# Side-chain chemistry of a minibinder against ribosomal protein uS10

The site on the *Thermotoga* small ribosomal subunit protein uS10 poses a mixed chemical problem. A binder must cover hydrophobic side chains between a helix and a strand while accommodating the charges and exposed backbone around them. All structures and binding outcomes described here come from computation, not experiment.

Target sequence: MPGQKIRIKLKAYDHELLDESAKKIVEVAKSTNSKVSGPIPLPTERTLYCVLRSPMKHKDSREHFEKRVHKRLIDIIDPSPKTIDALMRINLPAGVDVEIKL

Starting binder, 86 residues: QEIFPDDPEAGLRFATRGRRRFRGDPAARGLFERARRELRGLIAELDRAEAAGDEHAFDAVRATIRFRNLLFQVIWLMFERRRRHQ

Co-folded model of the target and the binder:
């Protein structure tokens, strides 16, 4: 019977760091003979900020900032303990957030 | 077993419990002992980065600890499943 699938979701503001981290996870999982799906891009999350530049002079002097959260999804199918042990040795850069679901 | 991935001390407690829980499985025991040792090293790096005010290094080590704590839950379940079938 098929065993466990683990789903790793990566998020970052910096898409280059995100792709580098995703690539490393996939390479390690493949090198330990695990079946891997992804990295799959998920819809980018956007947040708009509105701040005032000059509250004293112009009430219409506003500035808008946009934050984009890029996301990647990786599924590892039936990973072995060897695969998980190898993944533990990965160092993630600042700014990359990770979640794992079973 | 539930773990708070942002709490490095929770990871240490989890690894300690794993070593004890799976003591009859030399591979599992060795993995949790090694993992505990390495996590102590990461916590020392985190403390050094905080003391130096190095926000970038601190965030990188925290991300690594978080990933490792999440993986502890995965590996625990794998060894638990293996133990039940023995």
């Amino acid at each position: 019977m098929p065993g466990q699938k683990i789903r790793i979701k990566l998020k970052a503001y910096d898409h280059e760091l995100l792709d580098e981290s995703a690539k490393k996870i996939v390479e390690v999982a493949k090198s330990t003979n695990s079946k891997v799906s992804g990295p799959i891009p998920l819809p980018t999350e956007r947040t708009l900020y509105c701040v005032l530049r000059s509250p004293m002079k112009h009430k219409d002097s506003r500035e808008h900032f946009e934050k984009r959260v890029h996301k990647r999804l990786i599924d590892i199918i039936d990973p072995s303990p060897k695969t998980i042990d190898a993944l533990m040795r990965i160092n993630l850069p600042a700014g990359v957030d990770v979640e794992i679901k079973l | 077993q539930e773990i708070f991935p942002d709490d490095p001390e929770a990871g240490l407690r989890f690894a300690t419990r794993g070593r004890r829980r799976f003591r009859g499985d030399p591979a599992a025991r060795g993995l949790f002992e090694r993992a505990r040792r390495e996590l102590r090293g990461l916590i020392a790096e985190l403390d050094r980065a905080e003391a130096a005010g190095d926000e970038h290094a601190f965030d990188a080590v925290r991300a690594t600890i978080r990933f490792r704590n999440l993986l502890f839950q995965v590996i625990w379940l794998m060894f638990e499943r293996r133990r039940r079938h023995q």

Each variant is made from, and compared with, the template, meaning the best design so far. Edited residues belong to the binder, and the residues they contact belong to the target.

## Ala60Met + Phe67Trp

In the binder's third helix, Ala60 rests on target Pro93 and Ala94, while Phe67 meets Ile25, Leu92, Val98 and Ile100. The edits are predicted to impair binding slightly. Trp67 gains a hydrogen bond to the Leu87 backbone but leaves Ile100, and Met60 only grazes Ala94, suggesting that a long side chain fits poorly against this loop.

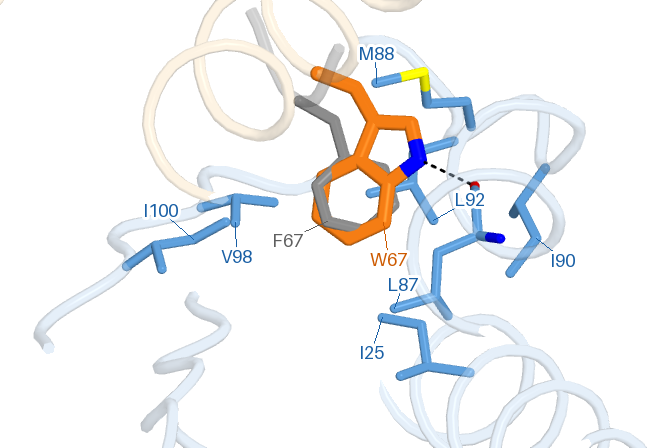
Phe67Trp, with the old side chain gray, the new one orange and target residues, including Ile25, Leu87 and Leu92, blue. The close-ups each come from a single predicted structure, whose polar contacts are dashed; the text goes by what most predictions agree on, which may be fewer bonds.

## His56Val + Ala60Trp + Arg66Pro

His56 skims target Ala94, beside Ala60's loop contacts, and Arg66 forms a salt bridge with Asp97 and a hydrogen bond to the Val98 backbone. This variant is predicted to impair binding severely. Trp60 lies against Leu92 and Pro93, but Val56 and Pro66 hold no lasting contact. Proline removes both of the arginine's polar links and may also distort the helix.

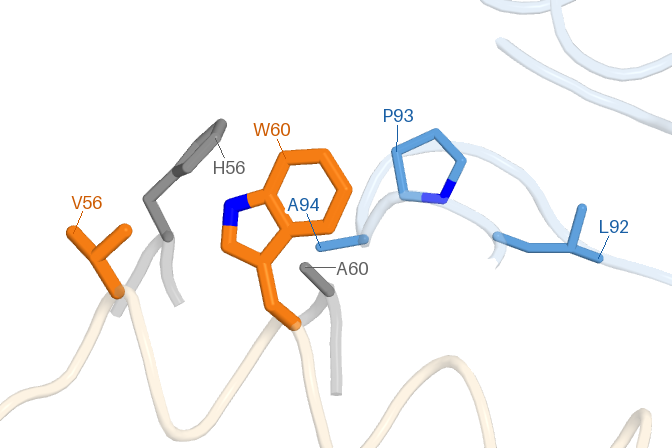
Ala60Trp and His56Val beside target Leu92, Pro93 and Ala94.

## Asp59Ile + Thr64Tyr

Asp59 touches target Ala94, and Thr64 contacts Asn91 while hydrogen-bonding to the Leu92 backbone. Replacing both is predicted to impair binding. Tyr64 covers Asn91 and Leu92 without that bond, Ile59 scarcely reaches Ala94, and binder Ala60 loses its loop contacts. The bulky ring may hold the loop away.

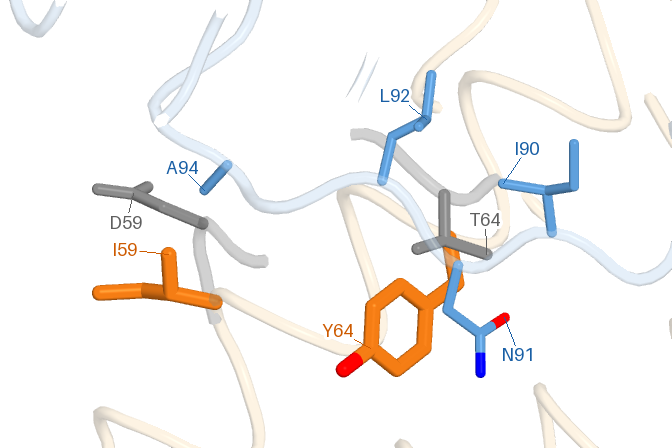
Thr64Tyr and Asp59Ile with target Asn91, Leu92 and Ala94.

## Leu31His + Arg68Trp + Val74Ile

Leu31, in the second helix, touches target Asp85; Arg68 bonds to the Met88 backbone; and Val74 contacts Ile84 and Leu102. Together the edits are predicted to impair binding slightly. His31 hydrogen-bonds to Asp85, Trp68 bonds to the Ile90 backbone, and Ile74 adds Ile6 and Ile100. However, binder Arg66 releases target Val98, which may outweigh these gains.

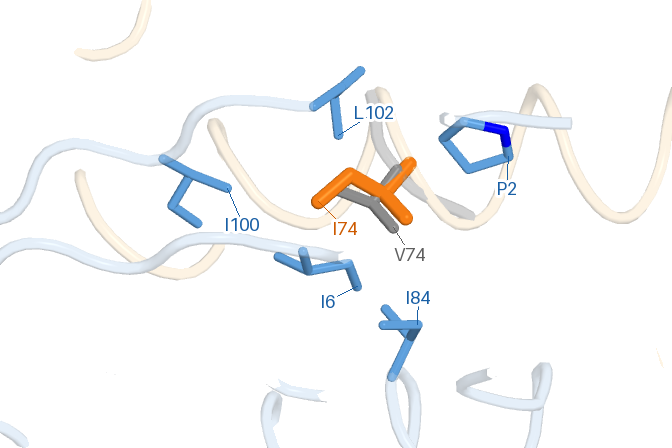
Val74Ile among target Ile6, Ile84, Ile100 and Leu102.

## Glu38Tyr + Leu71Phe

Glu38 forms a salt bridge with target Arg89, and Leu71 nestles among Ile84, Leu87, Met88 and Ile100. The pair is predicted to impair binding greatly. Tyr38 still touches Arg89 but trades the bridge for a hydrogen bond to Asp85. Phe71 keeps the same neighbours, so its ring may crowd a space suited to leucine, although its effect is not isolated.

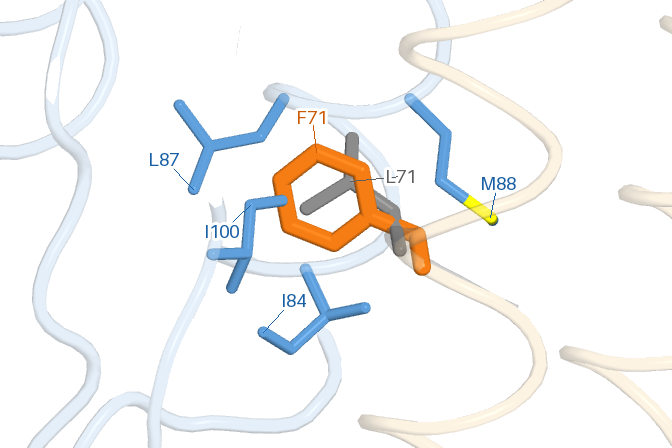
Leu71Phe among target Ile84, Leu87, Met88 and Ile100.

## Phe67Leu + Val74Thr

Phe67 spans the target's hydrophobic patch from Ile25 to Ile100, and Val74 covers Ile84 and Leu102. These edits are predicted to impair binding sharply. Leu67 picks up Ile90 but reaches neither Ile25 nor Ile100, and Thr74 exchanges Ile84 for Ile6. An underfilled patch and a hydroxyl in nonpolar surroundings could both contribute.

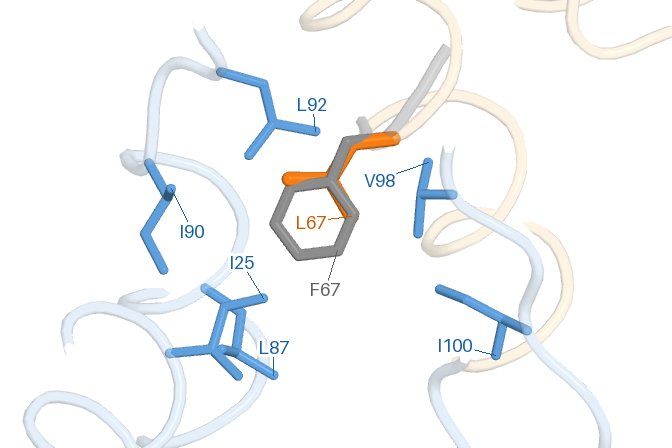
Phe67Leu with target Ile25, Ile90, Leu92, Val98 and Ile100.

## Ala27Glu + Glu38Arg + Asp59Gln

Ala27 has no stable partner, Glu38 pairs with target Arg89, and Asp59 rests on Ala94. The combination is predicted to improve binding and becomes the template. Glu27 reaches Pro81, Gln59 keeps Ala94, and Arg38 forms a salt bridge with Asp85 despite lying near the positive Arg89. The new pairing may help, as may binder Leu31's added contacts with Pro81 and Met88.

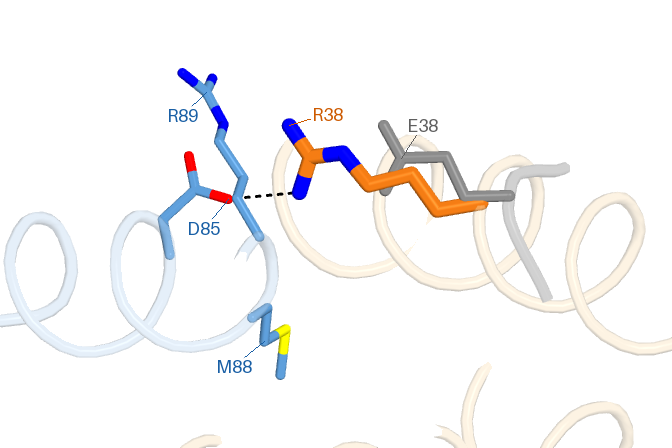
Glu38Arg with target Asp85, Met88 and Arg89.

## Leu31Lys + Arg34His + Leu70Ile

Leu31 now contacts target Pro81, Asp85 and Met88, Arg34 pairs with Asp85, and Leu70 lies along Val98, Glu99 and Ile100. Changing all three is predicted to impair binding severely. Lys31 forms its own bridge to Asp85, but His34 disengages and Ile70 retains only Ile100. A replacement charge pair apparently cannot make up for the lost packing.

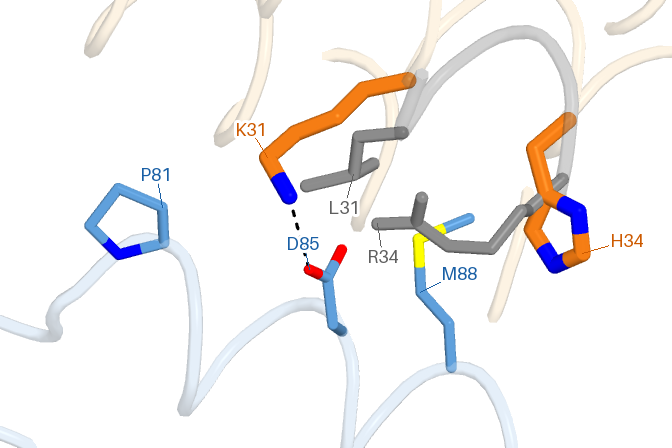
Leu31Lys and Arg34His near target Pro81, Asp85 and Met88.

## Met78His + His85Met

Late in the third helix, Met78 covers target Ser80, Pro81 and Ile84, while binder His85 brushes Met1. Predicted binding is essentially unchanged, and the template stays. His78 keeps only Pro81, and Met85 makes no persistent contact. A new hydrogen bond from the binder's Val74 backbone to target Gln4 may offset the loss.

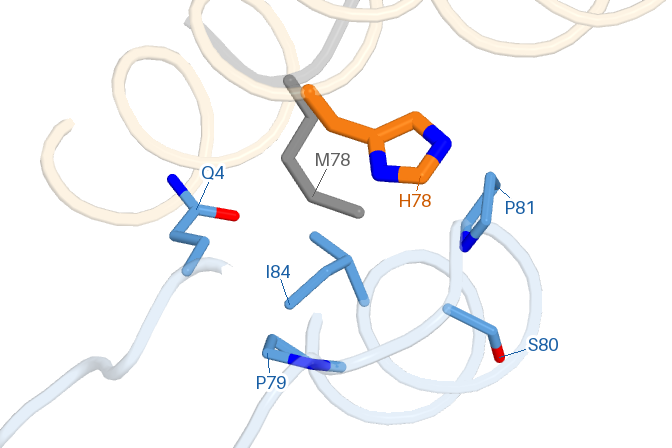
Met78His with target Gln4, Ser80, Pro81 and Ile84.

## Ile75Ala + His85Asn

Ile75 leans on target Ile84, and binder His85 has only its glancing contact with Met1. The edits are predicted to improve binding, and both are carried forward. Ala75 just grazes Ile84 and Met88, Asn85 has no regular partner, and binder Met78 gains Pro79. The contacts do not readily explain the gain, though a smaller residue at 75 might let the helix settle more comfortably.

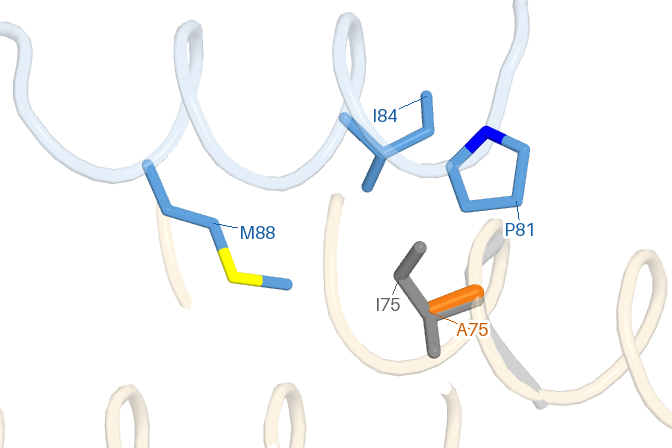
Ile75Ala facing target Pro81, Ile84 and Met88.

## Ala63Asp + Met78Val + Arg82Phe

Ala63 lightly touches target Leu92, Pro93 and Val96; Met78 covers Pro79 through Pro81 and Ile84; and Arg82 skims Pro81. This set is predicted to impair binding greatly. Asp63 bonds to the Gly95 backbone and Phe82 meets Met1 and Pro81, but Val78 retains only Ile84. Plausible costs include partly burying a carboxylate and placing β-branched valine in a helix.

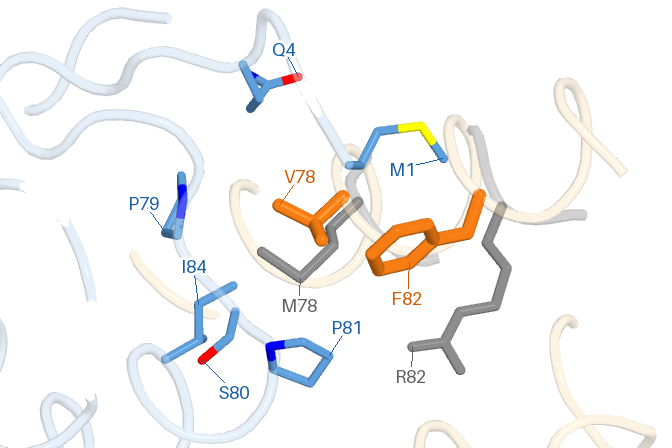
Met78Val and Arg82Phe with target Met1, Pro79, Pro81 and Ile84.

## Leu77Thr + Arg81Ile

Leu77 contacts target Leu102, and Arg81 hydrogen-bonds to the Pro2 backbone. Predicted binding stays about level, so neither edit is kept. Thr77 still touches Leu102, whereas Ile81 loses the bond and merely brushes Gln4. These contacts with the target's chain ends probably contribute little.

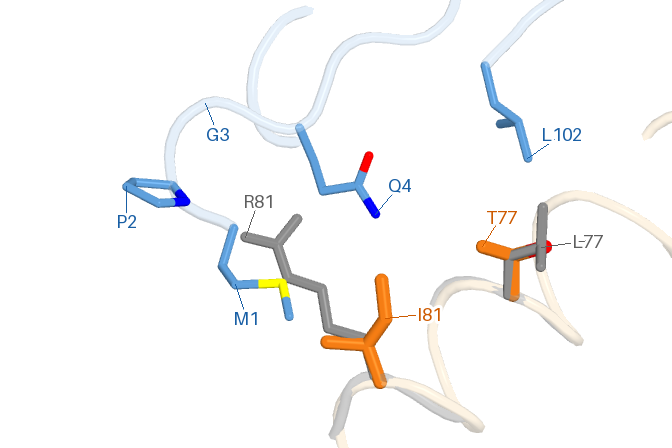
Leu77Thr and Arg81Ile near target Pro2, Gln4 and Leu102.

## Leu70Tyr + Ala75Phe

Leu70 follows the target strand from Val98 to Ile100, and Ala75 sits just within reach of Ile84 and Met88. Aromatic rings at both positions are predicted to impair binding. Phe75 contacts Pro81, Ile84, Asp85 and Met88, yet Tyr70 and binder Arg66 no longer pack against Val98. Added bulk may lever the binder away from the strand.

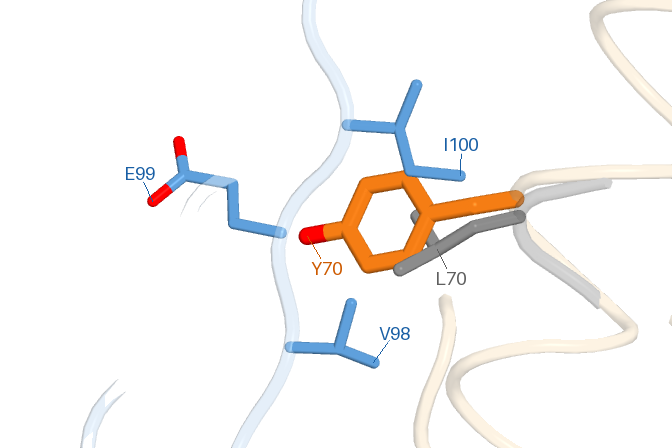
Leu70Tyr along target Val98, Glu99 and Ile100.

## Phe72Met + Met78Leu

Phe72 rests on target Met88, and Met78 on Pro79, Ser80, Pro81 and Ile84. This variant is predicted to improve binding slightly and becomes the template. Met72 keeps Met88, Leu78 meets Gln4, Pro79 and Ile84, and binder Leu71 regains Ile84. A subtly closer hydrophobic fit is plausible, although neither edit can be credited alone.

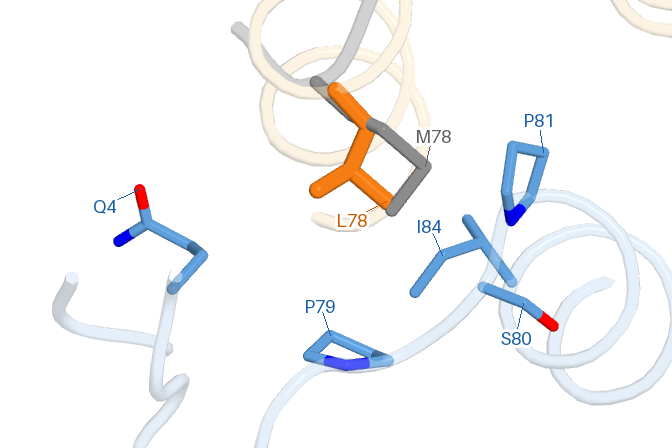
Met78Leu with target Gln4, Pro79 and Ile84.

## Phe67Trp + Arg68Leu

Phe67 contacts target Ile25, Ile90, Leu92, Val98 and Ile100, while Arg68 bonds to the Met88 backbone. The edits leave predicted binding much the same, and the template is retained. Trp67 adds Ile8 and Leu87, bonding to the latter's backbone. Leu68 touches Met88 without a hydrogen bond, and binder Arg38 loses its bridge to Asp85, so gains and losses may cancel.

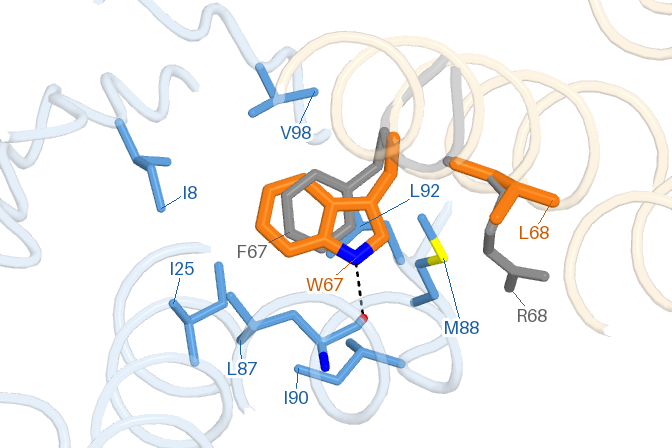
Phe67Trp and Arg68Leu with target Ile8, Ile25, Leu87 and Met88.

## The resulting design and the target's preferences

The best design carries Ala27Glu + Glu38Arg + Asp59Gln + Phe72Met + Ile75Ala + Met78Leu + His85Asn. Together these edits are predicted to improve binding greatly over the start, and the interface is modelled with confidence.

Final sequence: QEIFPDDPEAGLRFATRGRRRFRGDPEARGLFERARRRLRGLIAELDRAEAAGDEHAFQAVRATIRFRNLLMQVAWLLFERRRRNQ

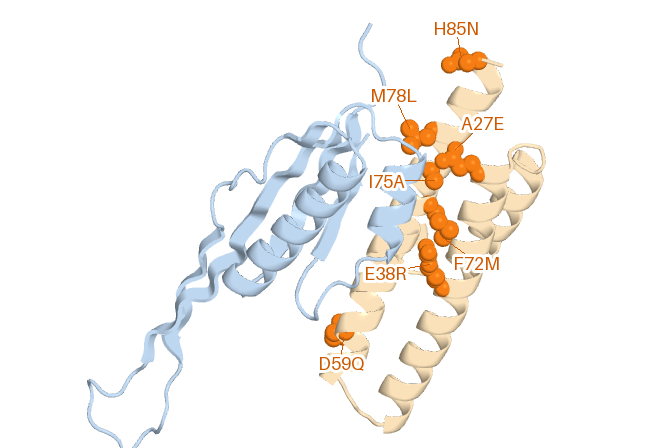
The final complex, with the target pale blue, the binder pale orange and side chains that differ from the start as orange spheres.

Because the edits come in groups, the preferences of single positions remain inferences. The predictions favor a hydrophobic core on the binder's third helix: an aromatic residue at 67, leucines at 70 and 71, and a nonpolar residue at 74. Around it they favor alanine at 60, 63 and 75 and, marginally, methionine at 72 with leucine at 78. Positions 77 and 81 appear tolerant.

At the polar rim, the favored designs keep binder Thr64 bonded to the target's Leu92 backbone, binder Arg66 on Asp97 and Val98, and arginines at 34 and 38 paired with target Asp85. The predictions argue against proline at 66, a carboxylate at 63, bulky rings at 60, 64, 70, 71 or 75, and edits that give up central hydrophobic packing.